# Nanobody substitutions against a Salinimonas Hpt domain-containing protein

A helical glutamate stands out in the binding site of the target, an Hpt domain-containing protein from Salinimonas, placing a negative charge beside a hydrophobic patch. All structures and effects described here come from computational prediction, not measurement.

Target sequence: MSDTPITFNREGALQRLMNNETLLNRILEIFFGQAETRLSDIRQDIQQGRYSDAQATTHGLKGSAGEVGAERLHRCLGDLEKALKENSAQAEELYKVAVVEYQQFSQQAR

Starting nanobody: DVQLVESGGGLVQPGGSLRLSCAASESIADVFLLAWYRQGPGEQRELVAVIIGRTSTDYADSVKGRFTISRDNAKNMVYLLMSNLRPEDTAVYYCNRGSLEPWGQGTQVTVSS

Structure prediction before any mutation:
Amino acid sequence: MSDTPITFNREGALQRLMNNETLLNRILEIFFGQAETRLSDIRQDIQQGRYSDAQATTHGLKGSAGEVGAERLHRCLGDLEKALKENSAQAEELYKVAVVEYQQFSQQAR
Amino acid sequence: DVQLVESGGGLVQPGGSLRLSCAASESIADVFLLAWYRQGPGEQRELVAVIIGRTSTDYADSVKGRFTISRDNAKNMVYLLMSNLRPEDTAVYYCNRGSLEPWGQGTQVTVSS
């Protein structure tokens, strides 16, 4: 696959599901039903200094982003997770980047 | 990377049952998608069963009603319970996170009388 992540690699996600379009649509529905709550929880945990809790939620969201083909979001969440593990001041900025990438993915995949 | 190791395959007669196991090297509690795939002789790999989040499952039509996927987050295990096995279920079975991890060696299931 490409070394350059894209906003929504629908074809890649579909191929991983053996071209099951109905399953992809169901997986996307479940992803969107959970993603905004998870992003809100991450924000609150960062604001309260609970970086370990934020990291755990980020790890889960990163995995699901990869599975649905949200490649740029997946990369941003990986960077955010690393920053959270290191208690880096960059975590707040990386969170904002992840929100932007989520919004772009949502516009393409919904 | 989460390493996923399949086991529990074997030789079984038609109509028999078998439980496959998939051991994860790390916690799977936060893993969104876990799936079993299979590849029969001369065939392309196909999706057999998927568990999405904690409880949502889906199955290939060819195995629906006969196979059950489950996860045990405490043990970091994914299972595939196969019942009423048929010769066409003969394949190497793999587990993965929607093909995002490297494929393991799989576990061979052979259904033959």
């Amino acid at each position: 696959m490409s070394d350059t992540p894209i906003t929504f690699n629908r074809e890649g996600a579909l191929q991983r599901l053996m071209n099951n379009e109905t399953l992809l649509n169901r997986i996307l529905e479940i992803f969107f039903g959970q993603a905004e709550t998870r992003l809100s929880d991450i924000r609150q945990d960062i604001q309260q200094g609970r970086y370990s809790d934020a990291q755990a939620t980020t790890h889960g969201l990163k995995g699901s982003a990869g599975e649905v083909g949200a490649e740029r979001l997946h990369r941003c969440l990986g960077d955010l997770e690393k920053a959270l593990k290191e208690n880096s001041a960059q975590a707040e900025e990386l969170y904002k980047v992840a929100v932007v990438e989520y919004q772009q993915f949502s516009q393409q995949a919904r | 990377d989460v390493q996923l190791v399949e086991s529990g395959g074997g030789l079984v007669q038609p109509g028999g049952s078998l439980r496959l196991s998939c051991a994860a090297s790390e916690s799977i509690a936060d893993v969104f998608l876990l799936a079993w795939y299979r590849q029969g002789p001369g065939e392309q790999r196909e999706l057999v069963a998927v568990i999405i989040g904690r409880t949502s499952t889906d199955y290939a039509d060819s195995v629906k009603g006969r196979f059950t996927i489950s996860r045990d987050n405490a043990k970091n295990m994914v299972y595939l319970l196969m019942s009423n096995l048929r010769p066409e279920d003969t394949a190497v079975y793999y587990c993965n996170r929607g093909s995002l991890e490297p494929w393991g060696q799989g576990t061979q299931v052979t259904v033959s009388s």

Numbering is sequential along each chain and follows no antibody scheme. Each variant is built on and compared with the working design, the best so far, which is initially the starting nanobody.

## S56W

Binder S56, in CDR2, only grazes target R26 and I30. S56W may make the binder less potent than the working design. No reliable pose emerges, so contacts cannot explain the result, and S56 stays.

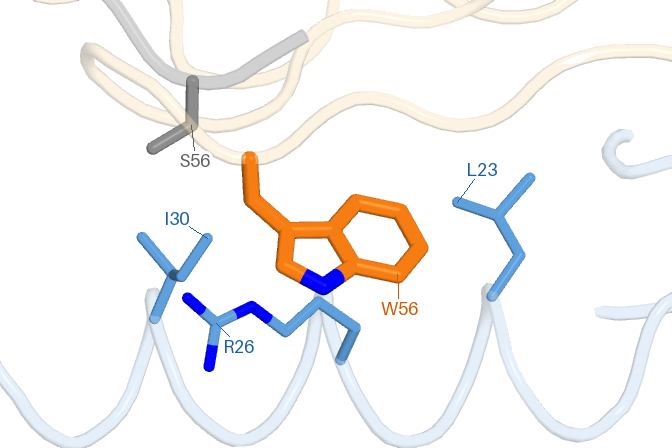
S56W near target L23, R26 and I30, with the old side chain gray, the new one orange and target residues blue. In every panel, a dashed line is a polar contact in that particular model; the text counts only contacts that most of the models share.

## L100H

Binder L100, in CDR3, rests against target R16 and E67. Under L100H, the predicted interaction is essentially unaffected. H100 hydrogen-bonds to target E67, perhaps offsetting lost polar links from binder L33 and R97 to that glutamate and from binder Y37 to target R16. L100 is retained.

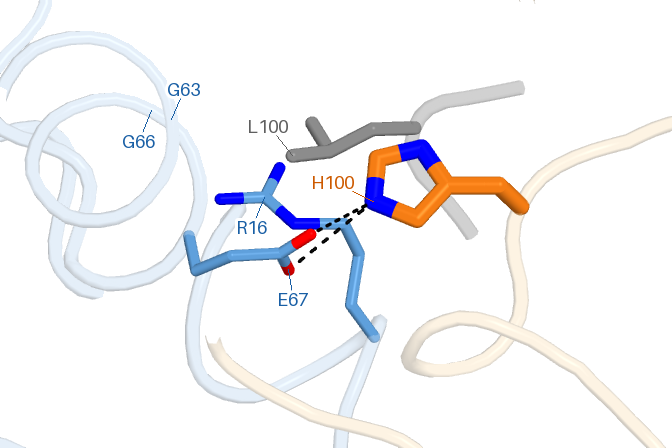
L100H with target R16, G63, G66 and E67.

## G98N

Binder G98, in CDR3, hydrogen-bonds through its backbone to target R16. The G98N variant looks like a far better binder in the prediction. N98 hydrogen-bonds to the backbone of target E67, while binder Y37 loses its bond to target R16. The amide probably supplies an anchor that glycine lacks. G98N enters the working design.

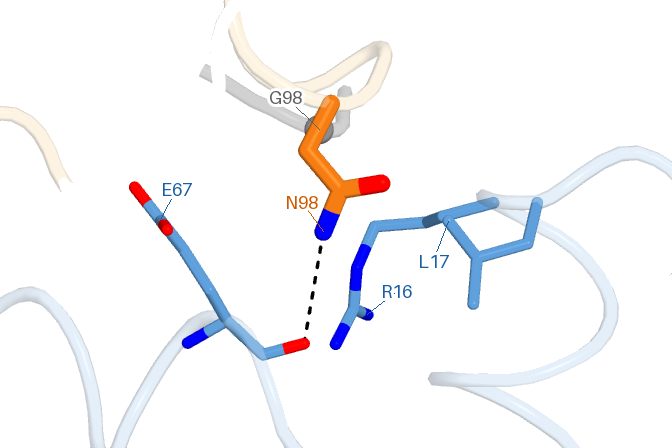
G98N with target R16, L17 and E67.

## I52V

Binder I52, in CDR2, lies against target I27 and I30. I52V is predicted to render the binder far less potent. V52 reaches the same residues, but the backbone hydrogen bond from binder T57 to target R26 disappears. The shorter side chain may fill the space less well and shift the loop. I52 stays.

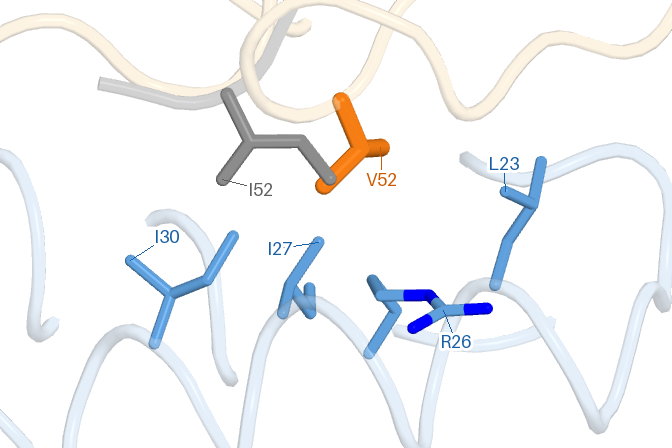
I52V with target L23, R26, I27 and I30.

## L100R

L100R replaces the CDR3 leucine that contacts target R16 and E67. Interaction is expected to be favoured under this variant. R100 forms a salt bridge with target E67 as binder R97 loses its own. Binder N98 gains packing against that glutamate, and binder L47 leaves target M18. Arginine's reach and charge may suit the carboxylate better than leucine or a mostly neutral histidine. L100R is carried forward with G98N.

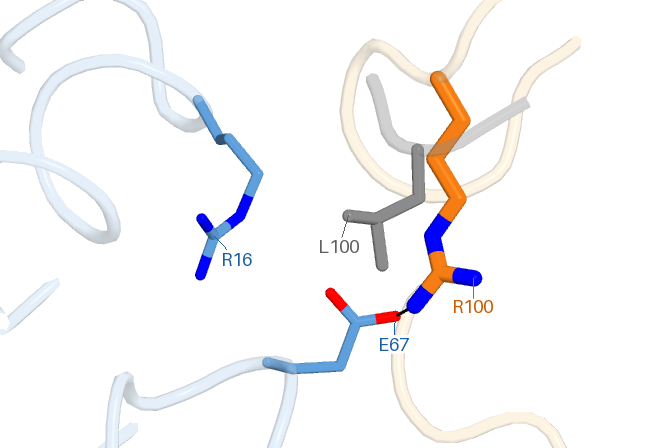
L100R with target R16 and E67.

## F32L

Binder F32, in CDR1, nestles among target I27, I30, F31, S64 and E67. F32L is modelled as a far worse binder. L32 retains only target I30 and S64. Binder L33 also loses its packing, and binder N98 its hydrogen bond to target E67.

New polar links from binder D30, S56 and R97 to target R38, R26 and E67, respectively, do not compensate. The aromatic ring probably seats the loop across the patch, and F32 is kept.

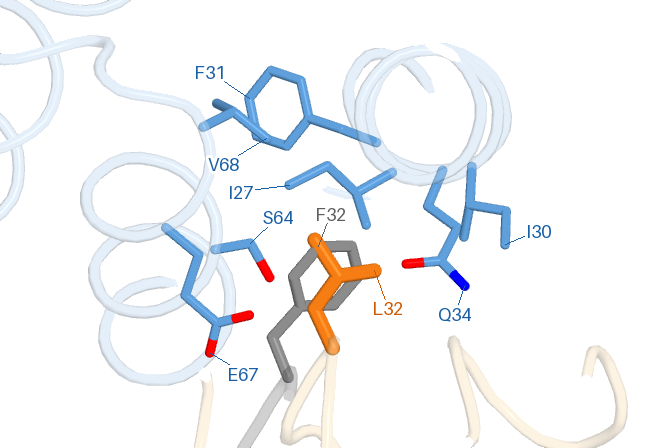
F32L with target I27, I30, F31, Q34, S64, E67 and V68.

## N98E

Binder N98 contacts target R16 and E67 and hydrogen-bonds to the latter. N98E may leave the binder far less potent than the working design. E98 merely brushes target R16, G63 and E67, and binder L33 loses target I27. Repulsion between the glutamates is a plausible contributor. N98 stays.

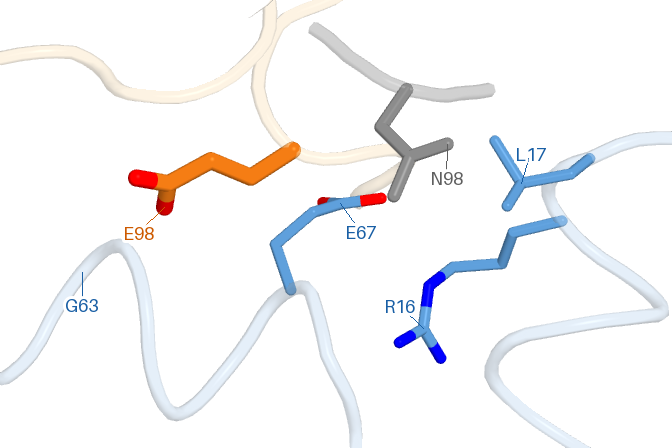
N98E with target R16, L17, G63 and E67.

## L33P

Binder L33, in CDR1, sits against target I27 and E67. Under L33P, the computed interaction is strongly disfavoured. The binder cannot be placed with confidence, so distortion of the loop by proline's rigid backbone is only a possibility. The variant is set aside.

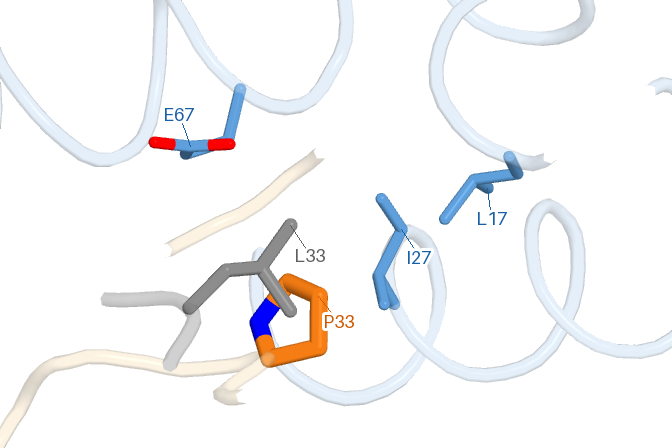
L33P with target L17, I27 and E67.

## N98R

N98R replaces the CDR3 amide that touches target R16 and hydrogen-bonds to target E67. The prediction shows a far worse binder than the working design. There is no dependable pose to explain this, though arginine may be too long for the position. N98 is retained.

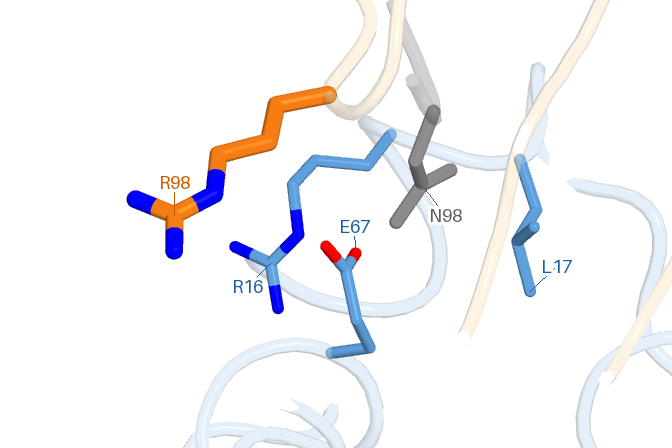
N98R with target R16, L17 and E67.

## I52M

I52M exchanges the branched CDR2 side chain on target I27 and I30 for an unbranched one. It is expected to make the binder far less potent. M52 keeps those contacts and adds target L23, but binder L33 loses target E67. Together with I52V, this suggests that isoleucine's shape matters beyond hydrophobicity alone. I52 stays.

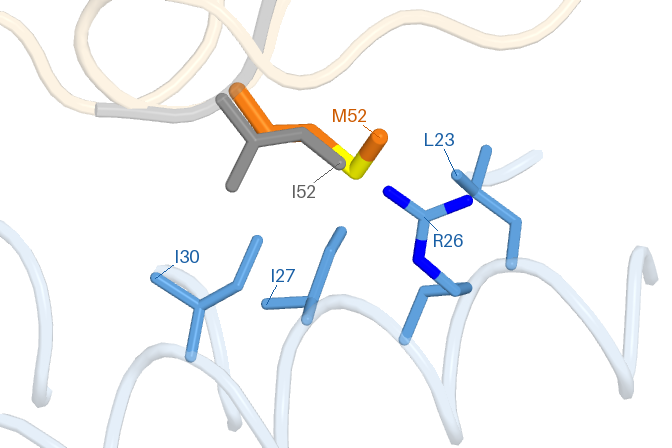
I52M with target L23, R26, I27 and I30.

## T57Y

Binder T57, in CDR2, makes a backbone hydrogen bond to target R26. With T57Y, the modelled interaction is about the same. The bond persists, presumably because it needs no particular side chain, and binder W103 gains contact with target M18. The substitution is not adopted.

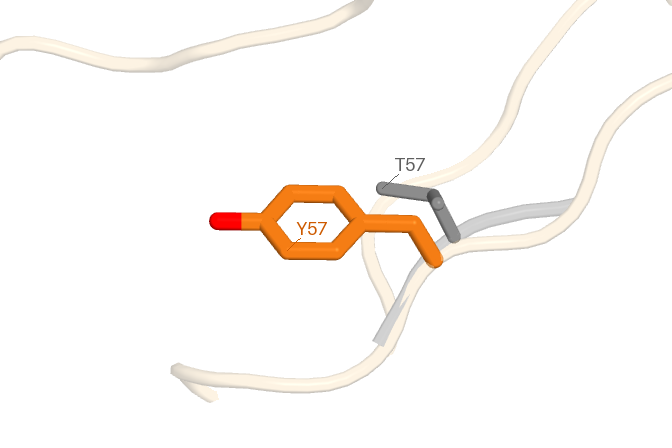
T57Y, with no target residue close enough to be drawn.

## D58S

Binder D58, in CDR2, has only marginal contact with target L23 and R26 in the working design. D58S looks like neither a better nor a worse binder in the prediction. S58 still skims target L23, suggesting that neither side chain contributes much. D58 stays.

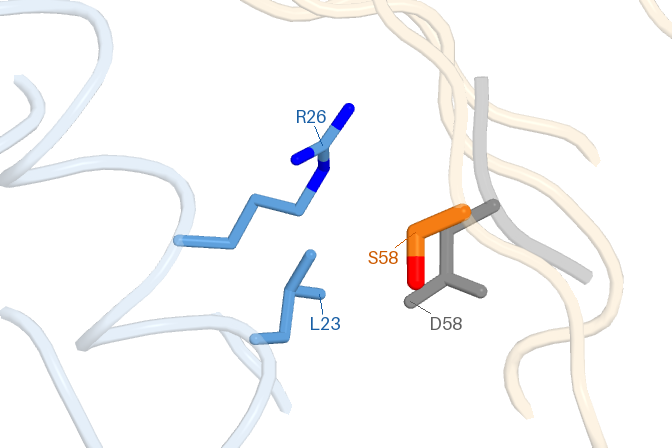
D58S with target L23 and R26.

## V31I

Binder V31, in CDR1, makes no consistent contact with the target. V31I is predicted to leave the binder about equally potent. I31 also lacks a steady partner, so the extra carbon probably adds nothing to the interface. V31 is kept.

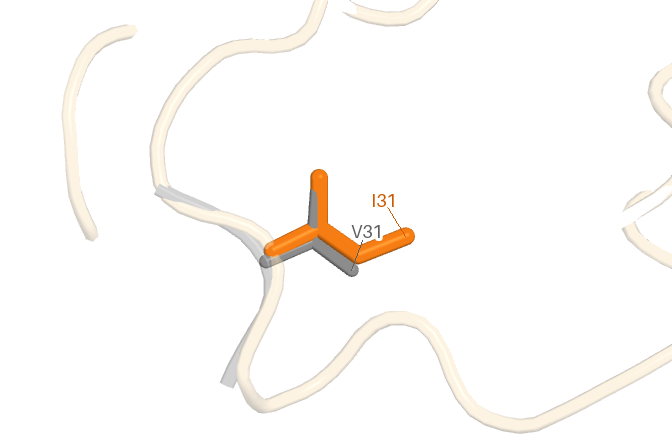
V31I, with no target residue near enough to be shown.

## D30Q

Binder D30, in CDR1, lightly touches target A56, H59 and G60. Under D30Q, interaction is expected to be largely unaffected. Q30 settles more closely against target H59 and G60, but this contact appears to be worth little. D30 stays.

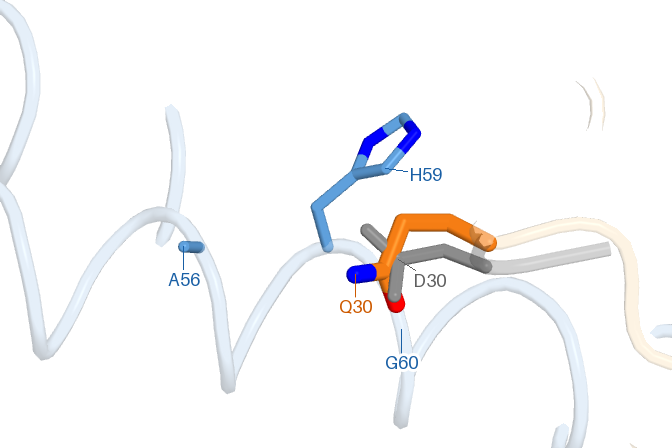
D30Q with target A56, H59 and G60.

## N98K

N98K places lysine where the binder's asparagine meets target R16 and hydrogen-bonds to target E67. The variant is computed to be a far worse binder. K98 scarcely reaches target E67, and binder L33 loses contact with it, although binder R97 regains its salt bridge there. Since longer side chains of either charge fare poorly, this position likely needs a compact, neutral hydrogen-bonding group. N98 is retained.

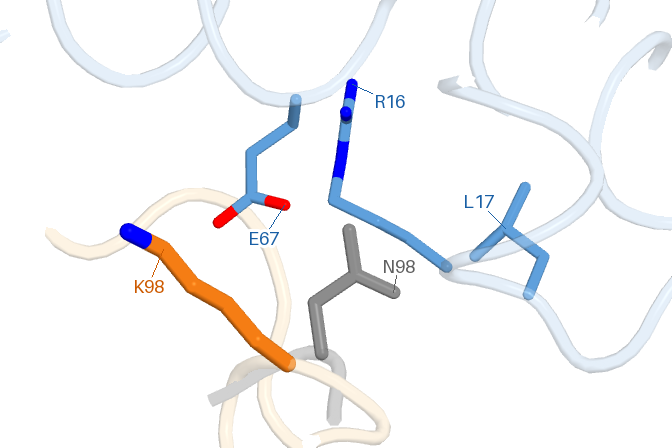
N98K with target R16, L17 and E67.

## S99P

Binder S99, in CDR3, lies against target R16 and hydrogen-bonds to its backbone. S99P may render the binder far less potent than the working design. No trustworthy pose is available to show why, but proline lacks serine's hydrogen-bond donors and could strain the loop. S99 stays.

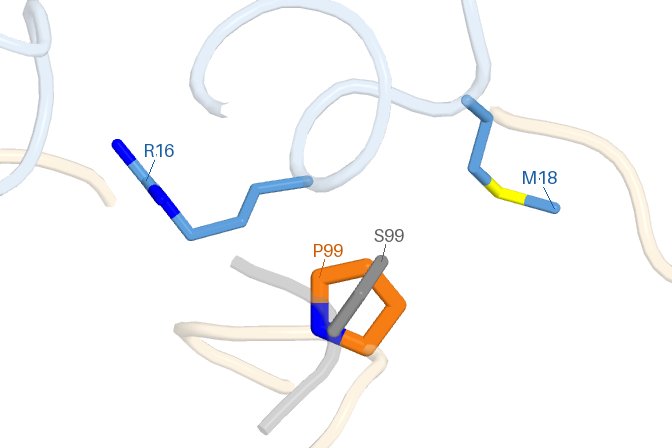
S99P with target R16 and M18.

## L33I

L33I moves the branch point of the CDR1 side chain that meets target I27 and E67. The predicted interaction is favoured under this variant. I33 touches the same residues, so the contacts do not explain the gain. Branching nearer the backbone might improve the fit without proline's constraints. L33I joins the working design.

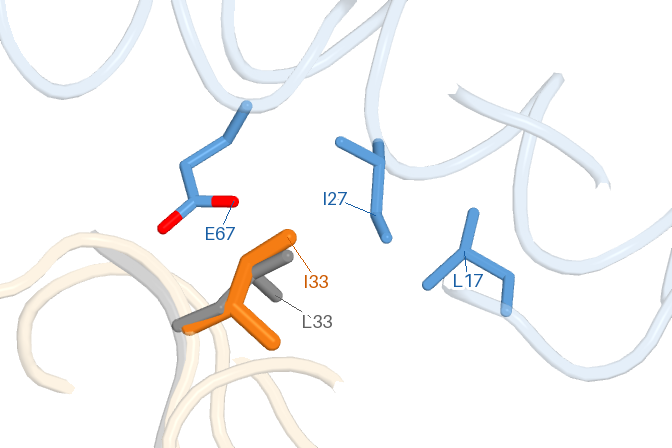
L33I with target L17, I27 and E67.

## L33I/G98N/L100R

The best design overall carries L33I/G98N/L100R. It is predicted to bind far better than the starting nanobody, and its interface is modelled with confidence.

Final sequence: DVQLVESGGGLVQPGGSLRLSCAASESIADVFILAWYRQGPGEQRELVAVIIGRTSTDYADSVKGRFTISRDNAKNMVYLLMSNLRPEDTAVYYCNRNSREPWGQGTQVTVSS

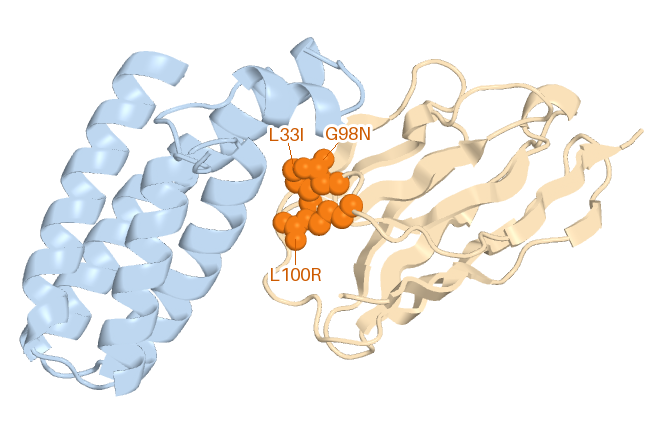
The whole final complex, with the target pale blue, the binder pale orange and the L33I/G98N/L100R side chains as orange spheres.

## What the target wants from a binder

The predictions favour closely fitted hydrophobic side chains over target I27, I30 and F31, with phenylalanine at binder position 32 and isoleucines at 33 and 52. Around this core, binder V50 and D58 meet target L23, binder Y37 meets target M18, and the backbone of binder T57 bonds to target R26.

At target R16 and E67, they favour compact polar residues in CDR3: binder N98 hydrogen-bonds to the glutamate, and binder S99 to the arginine's backbone. Arginine is preferred at binder position 100, although its salt bridge is not among the final design's contacts, so its role is less certain.

The predictions argue against leucine at binder position 32, valine or methionine at 52, long charged residues at 98, proline at 33 or 99 and, less strongly, tryptophan at 56. The substitutions tried at binder positions 30, 31, 57 and 58 make little computed difference.